# Fitting a nanobody to a DUF3630 family protein

Let's begin with the surface our nanobody covers. The target, a DUF3630 family protein from Gammaproteobacteria, presents a polar N-terminal stretch, a hydrophobic loop, and strands bearing both greasy and charged side chains. Every structure and effect we discuss is a prediction, with no binding measurement behind it.

Here is the target: MNSETSNGFIVQIEQAQLRLTPLWPLRFEQVQQCRLWFAQSAVKTGSFCYGADRVELAFSFAGESFTFCYEDYSESFWVTADSGGSAMLLSELAKEFSSLEIKCR

And here is the starting nanobody: EVQLVESGGGLVQPGRSLTLSCAASGFTISNYIMGWYRQAPGKQRELVAAILGGVTSYADSVKGRFTISRDNAKNSIYLQMNSLRPEDTALYYCAARSLESLQPSYWGQGTQVTVSS

Backbone model:
Amino acid sequence: MNSETSNGFIVQIEQAQLRLTPLWPLRFEQVQQCRLWFAQSAVKTGSFCYGADRVELAFSFAGESFTFCYEDYSESFWVTADSGGSAMLLSELAKEFSSLEIKCR
Amino acid sequence: EVQLVESGGGLVQPGRSLTLSCAASGFTISNYIMGWYRQAPGKQRELVAAILGGVTSYADSVKGRFTISRDNAKNSIYLQMNSLRPEDTALYYCAARSLESLQPSYWGQGTQVTVSS
Repeated sequence: MNSETSNGFIVQIEQAQLRLTPLWPLRFEQVQQCRLWFAQSAVKTGSFCYGADRVELAFSFAGESFTFCYEDYSESFWVTADSGGSAMLLSELAKEFSSLEIKCR
Repeated sequence: EVQLVESGGGLVQPGRSLTLSCAASGFTISNYIMGWYRQAPGKQRELVAAILGGVTSYADSVKGRFTISRDNAKNSIYLQMNSLRPEDTALYYCAARSLESLQPSYWGQGTQVTVSS
């Protein structure tokens, strides 16, 4: 297998979630613009919330519901599957996040 | 204790190639996101290429021309720069970022690449 090129996340699949590690260094201000990251992806974004230390973005993929999360205290990113149906798609979703272009503005 | 030492920079003509090397000591690179950054005069430092395991990522401005690679046995990373352009002129830095951080923890001193006719 030739080396892969990605601007997105290194993705670790866990039972009901994806743990995400961005290859690019990010500041909290950039994470607050995360909806821009999905403009050219198979992910359809929904409601977006953020506070002083957390970002949550609801989205759908292949007809199933997920939540993208960031927590500033731990500098952690993850995606939770909202249902058992969503959880079955985590390996496919991991491919989407691995190819994601994180654009900094 | 921790050191990142870059080498391989120089003056080259447009269209030519260079290979940069970065030797790490005081830690094992396999557990870090390793990257090459560059800073041109008057500009902010920008990430050019990053690698963790077998996964790589590149800035749009260098895709198809630059290749990052690693050699765990030598605890080193490399940047193959092909088809160099004057706008690639910069001080190039090797950096290491832990998986638990959004910013690098360790930086090299840099190696100068100048592309000029």

Numbering runs sequentially along each chain, without an antibody scheme. I always label target residues as such; the others are the binder's. Each trial edits the best design so far, the parent sequence, and is judged against it.

## Trial 1: I33Q+G54N+E100V

I33 in CDR1 rests on target L23, G54 in CDR2 shares a backbone hydrogen bond with target E4, and E100 in CDR3 grazes target S74. Editing all three is predicted to impair binding, so the parent sequence stays. No reliable binding arrangement emerges, and we cannot single out a cause.

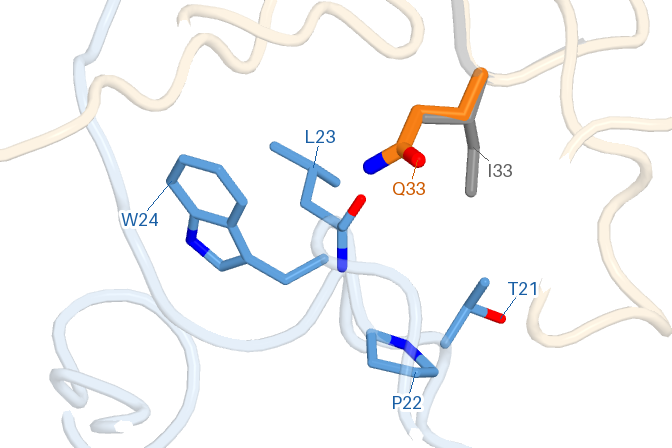
I33Q overlaid on the parent's pose, with the old side chain gray, the new one orange, and target T21, P22, L23 and W24 blue. Here and below, any dashes link polar atoms that lie close in one sampled model; a bond that most other predictions lack is treated as absent in the text.

## Trial 2: R97A

R97 in CDR3 hydrogen-bonds to the backbone of target P22 and L23. Alanine here is predicted to impair binding, and we drop it. The nanobody cannot be placed with confidence, probably because a methyl group offers those backbone carbonyls no donor.

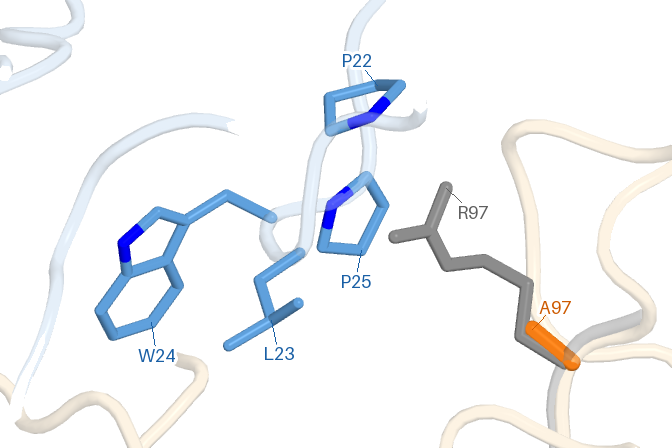
R97A overlaid on the parent's pose, beside target P22, L23, W24 and P25.

## Trial 3: V55R

V55 in CDR2 only brushes target E4, S6 and L23. Arginine is predicted to improve binding and joins the parent sequence. It hydrogen-bonds to the backbone of target F9 and S98, while A50 gains packing against target W24, and L102 against target P25. The long side chain likely reaches acceptors that valine cannot use.

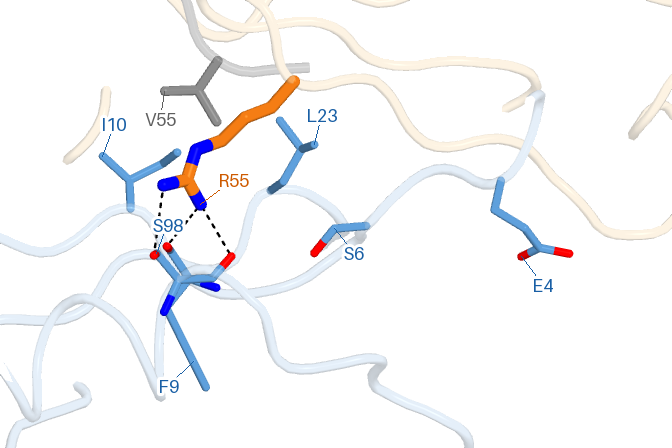
V55R among target E4, S6, F9, I10, L23 and S98.

## Trial 4: I51T+R55P+Y58R

Within CDR2, I51 grazes target L23, R55 bonds to target F9 and S98, and Y58 lies against target T5. The combination is predicted to impair binding severely and is discarded. T51 remains peripheral, P55 contacts target I10, and R58 forms a salt bridge with target E4. Losing the R55 hydrogen bonds is a plausible cause, though not an isolated one.

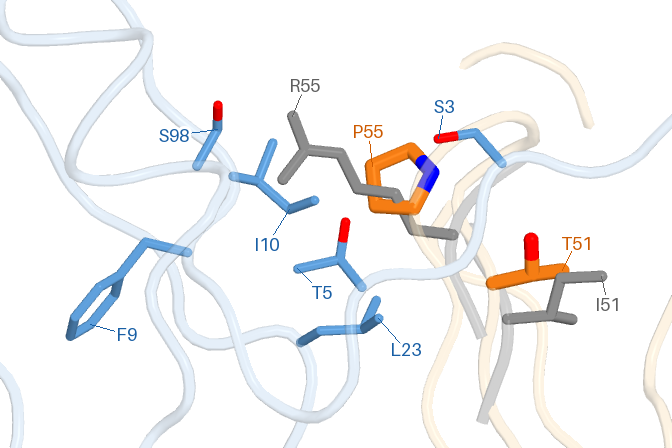
R55P and I51T, with target S3, T5, F9, I10, L23 and S98.

## Trial 5: R97V

In this parent sequence, R97 holds the backbone of target P22 and L23 and also leans on target P25. Valine is predicted to impair binding greatly, so arginine stays. We get no dependable pose, which suggests that a small hydrophobic group cannot replace those hydrogen bonds.

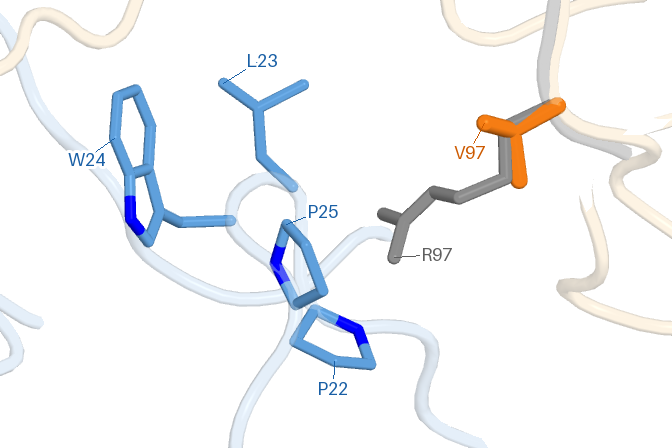
R97V superimposed on the parent's pose, near target P22, L23, W24 and P25.

## Trial 6: N31D+R55S+R97G

N31 in CDR1 has no consistent partner, whereas R55 and R97 both bond to target backbone. These edits are predicted to impair binding sharply, and none is kept. The complex is too uncertain to read. Earlier trials make the loss of R97 a suspect, but the other edits may contribute.

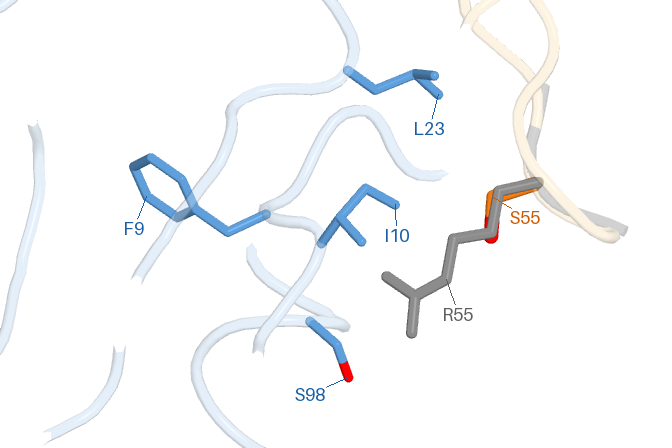
R55S overlaid on the parent's pose, with target F9, I10, L23 and S98.

## Trial 7: S57Q

S57 in CDR2 sits against target L23 and W24. With glutamine, predicted binding is essentially unchanged, and the parent sequence stands. Q57 keeps both contacts and adds target N7, a gain perhaps offset by the cost of ordering a flexible side chain.

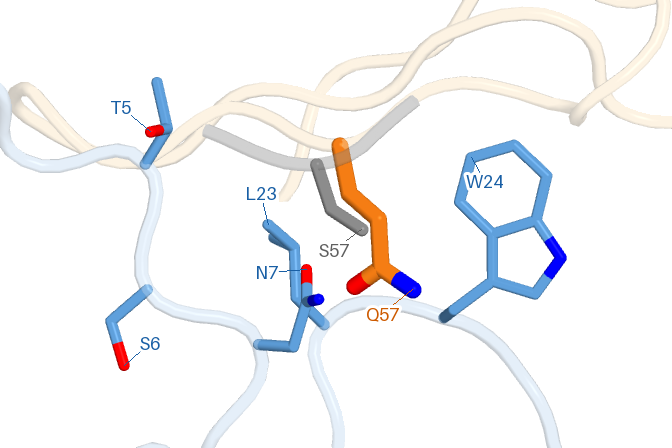
S57Q beside target T5, S6, N7, L23 and W24.

## Trial 8: S101R

S101 in CDR3 skims target E75. Arginine leaves predicted binding about level and is not adopted. Despite its complementary charge, it too only skims that glutamate, forming no salt bridge.

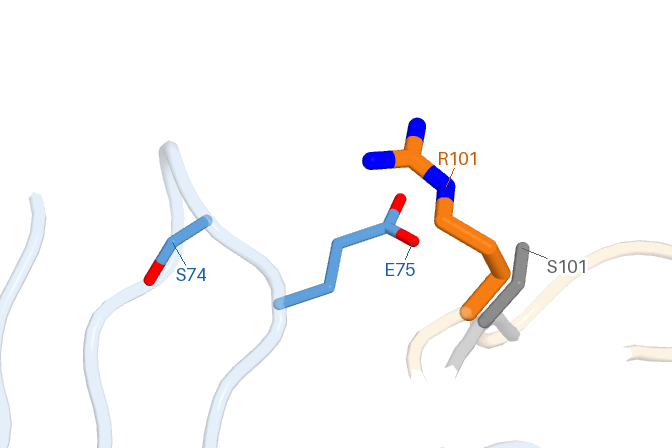
S101R near target S74 and E75.

## Trial 9: T56P

T56 in CDR2 lightly touches target T5, S6 and L23. Proline is predicted to impair binding heavily, and we set it aside. No trustworthy pose results. In the starting design this position pairs with target backbone, so proline's missing amide hydrogen and rigid ring may be the trouble.

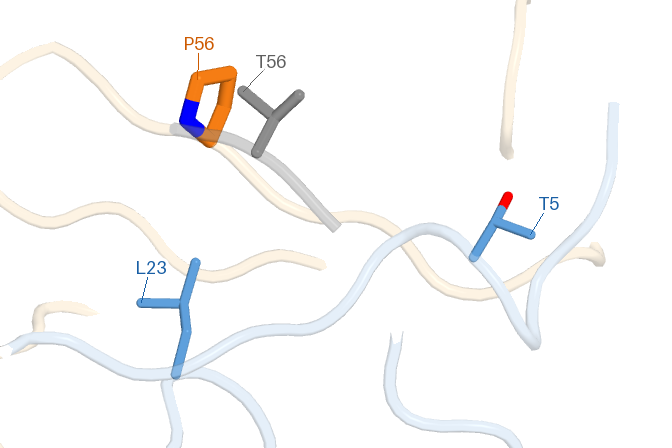
T56P with target T5 and L23.

## Trial 10: T56Q

Now the same threonine, with the same light contacts, becomes glutamine. Predicted binding hardly moves, so we retain threonine. Q56 makes a backbone hydrogen bond with target S6, and R55 also bonds to that serine. This position seems to depend more on its backbone than its side chain.

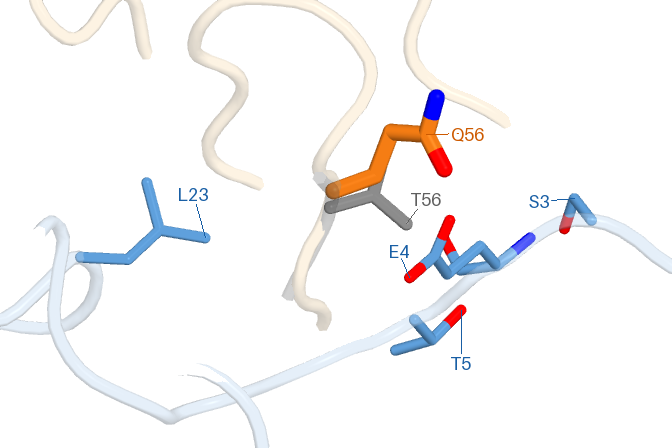
T56Q with target S3, E4, T5 and L23.

## Trial 11: S57A+E100P+Q103R

S57 contacts target L23 and W24; in CDR3, E100 forms a salt bridge with target R19, and Q103 grazes target E75. Together the edits are predicted to improve binding, and all enter the parent sequence.

A57 keeps serine's contacts, P100 rests against target R19, and R103 makes a salt bridge with target E75. Two backbone hydrogen bonds disappear, from L99 to target T21 and from L102 to target E75. The new charge pair and nonpolar packing may outweigh the losses, but we cannot apportion the credit.

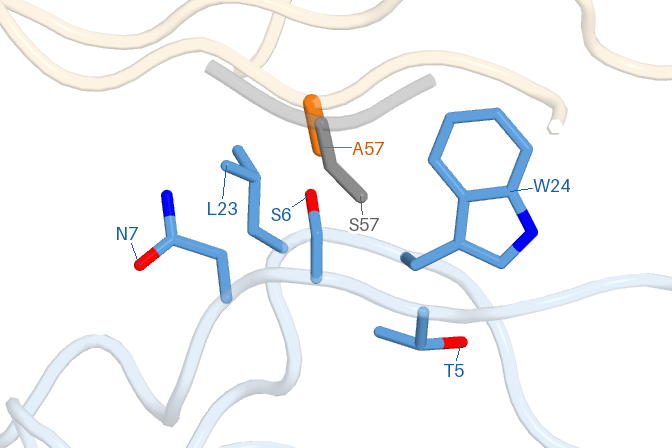
S57A beside target T5, S6, N7, L23 and W24.

## Trial 12: L52Y

L52 in CDR2 lies against target I10, on a strand. Tyrosine is predicted to improve binding, and we carry it forward. Y52 still covers target I10, while I33 shifts there from target L23 and R55 gives up its packing on target I10. The broad ring may fit this hydrophobic spot better.

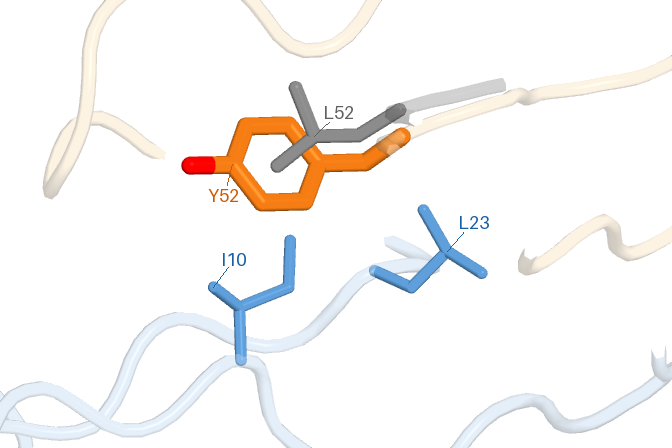
L52Y with target I10 and L23.

## Trial 13: R97K

R97 still bonds to the backbone of target P22 and L23 and leans on target P25. Lysine is predicted to impair binding drastically, so the parent sequence stays. K97 finds no lasting contact, and A57 loses target N7. Positive charge alone appears insufficient: this loop likely needs arginine's flat guanidinium group, with its several donors.

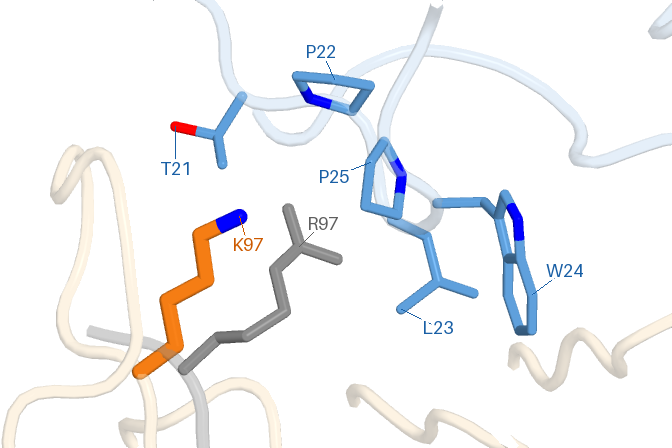
R97K beside target T21, P22, L23, W24 and P25.

## Trial 14: A50S+Y52N+G54L

In CDR2, A50 touches target L23, Y52 covers target I10, and G54 pairs with the backbone of target E4. This set is predicted to impair binding strongly and is dropped. S50 adds a hydrogen bond to the backbone of target L23, and N52 still meets target I10, but L54 loses the backbone pairing and A57 loses target N7. Giving up the aromatic ring or glycine's flexibility could explain it.

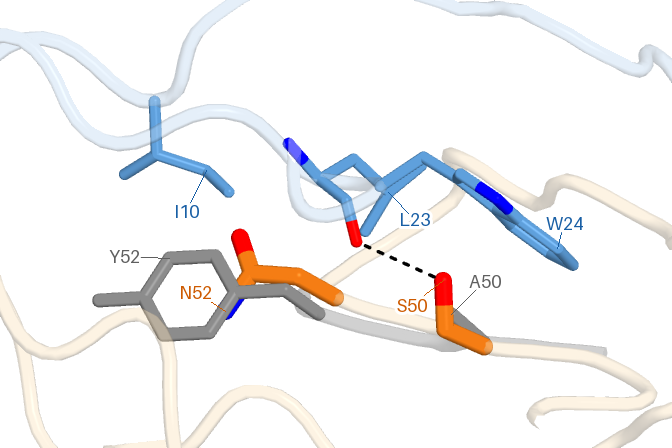
A50S and Y52N, with target I10, L23 and W24.

## Trial 15: A57S+P100E+L102Q

A57 contacts target N7, L23 and W24, P100 rests on target R19, and L102 in CDR3 nestles against target P22, E75 and F77. Predicted binding stays much the same, and the edits are not kept.

S57 loses target N7, and E100 only brushes target R19 and S74. Q102 lies against target P25, L26, E75 and F77, hydrogen-bonding with target L26 and E75, while L99 regains its bond to target T21. Gains and losses may cancel.

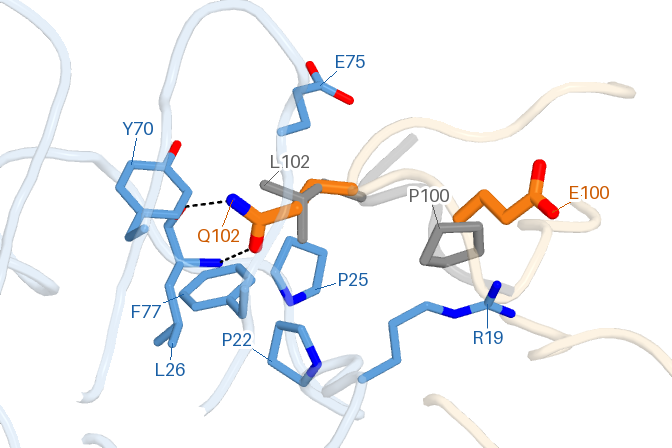
L102Q and P100E among target R19, P22, P25, L26, Y70, E75 and F77.

## Trial 16: S101D

S101 now just grazes target T21. Aspartate makes no appreciable difference to predicted binding, so serine remains. The contact stays marginal, which probably explains why either charge is tolerated here.

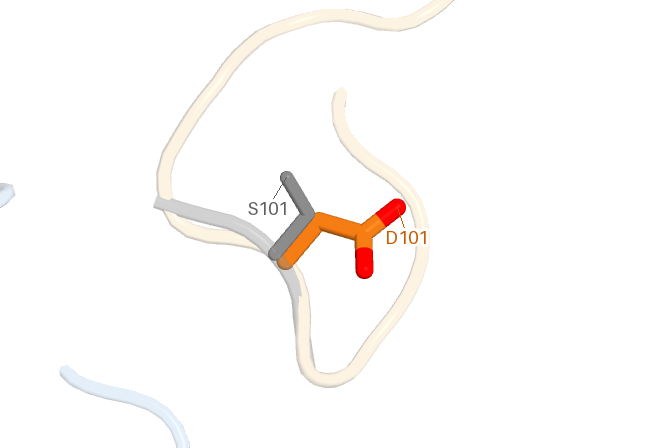
S101D, with no target residue close enough to draw.

## Trial 17: Y52F+R97K+R103V

Y52 covers target I10, R97 engages target P22, L23 and P25, and R103 pairs with target E75. The trio is predicted to impair binding greatly, and we keep the parent sequence. F52 preserves its packing, but K97 and V103 have no stable partners, and A57 loses target N7. R97K alone was very costly, so it may suffice to explain this.

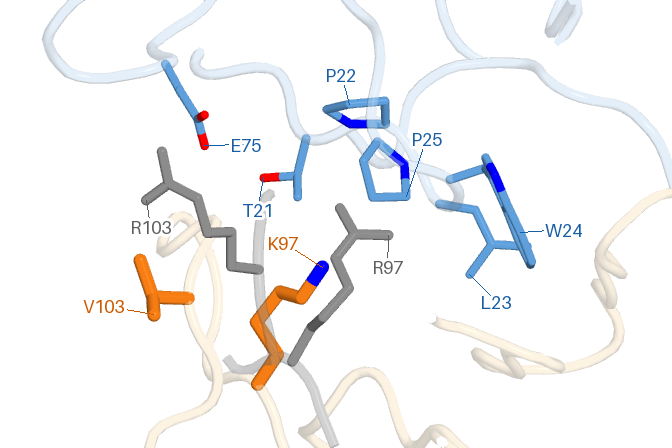
R97K and R103V, with target T21, P22, L23, W24, P25 and E75.

## What this target wants

Our best design carries L52Y+V55R+S57A+E100P+Q103R. These edits are predicted to improve binding greatly over the start, with moderate confidence in the modelled interface.

Here is its sequence: EVQLVESGGGLVQPGRSLTLSCAASGFTISNYIMGWYRQAPGKQRELVAAIYGGRTAYADSVKGRFTISRDNAKNSIYLQMNSLRPEDTALYYCAARSLPSLRPSYWGQGTQVTVSS

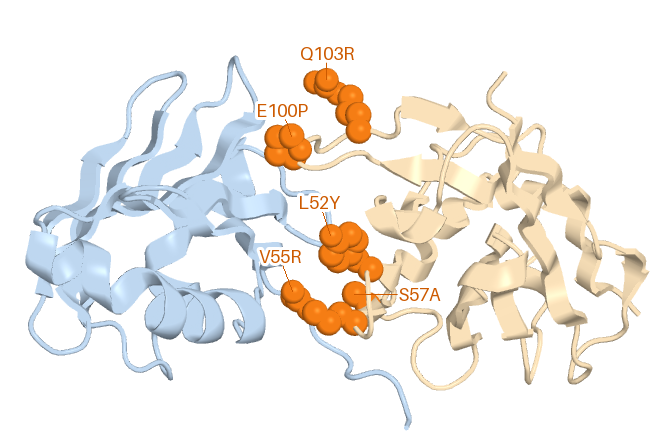
The whole final complex, with the target pale blue, the binder pale orange, and side chains that differ from the start as orange spheres.

So what should you take away? The predictions favor arginines that reach the target's backbone: R97 above all, at target P22 and L23, and R55 at target G8, F9 and S98. They favor tyrosine over leucine at 52, against target I10, and a CDR2 whose G54 and T56 pair with the target's N-terminal backbone. Around these, L47, A50, A57 and L102 cover the hydrophobic loop, and R103 meets target E75, although its benefit is never isolated.

Positions 57 and 101 tolerate the substitutions tried. The predictions argue against proline at 56, against combined edits that strip CDR2 of its hydrogen bonds, and against replacing R97, even with lysine.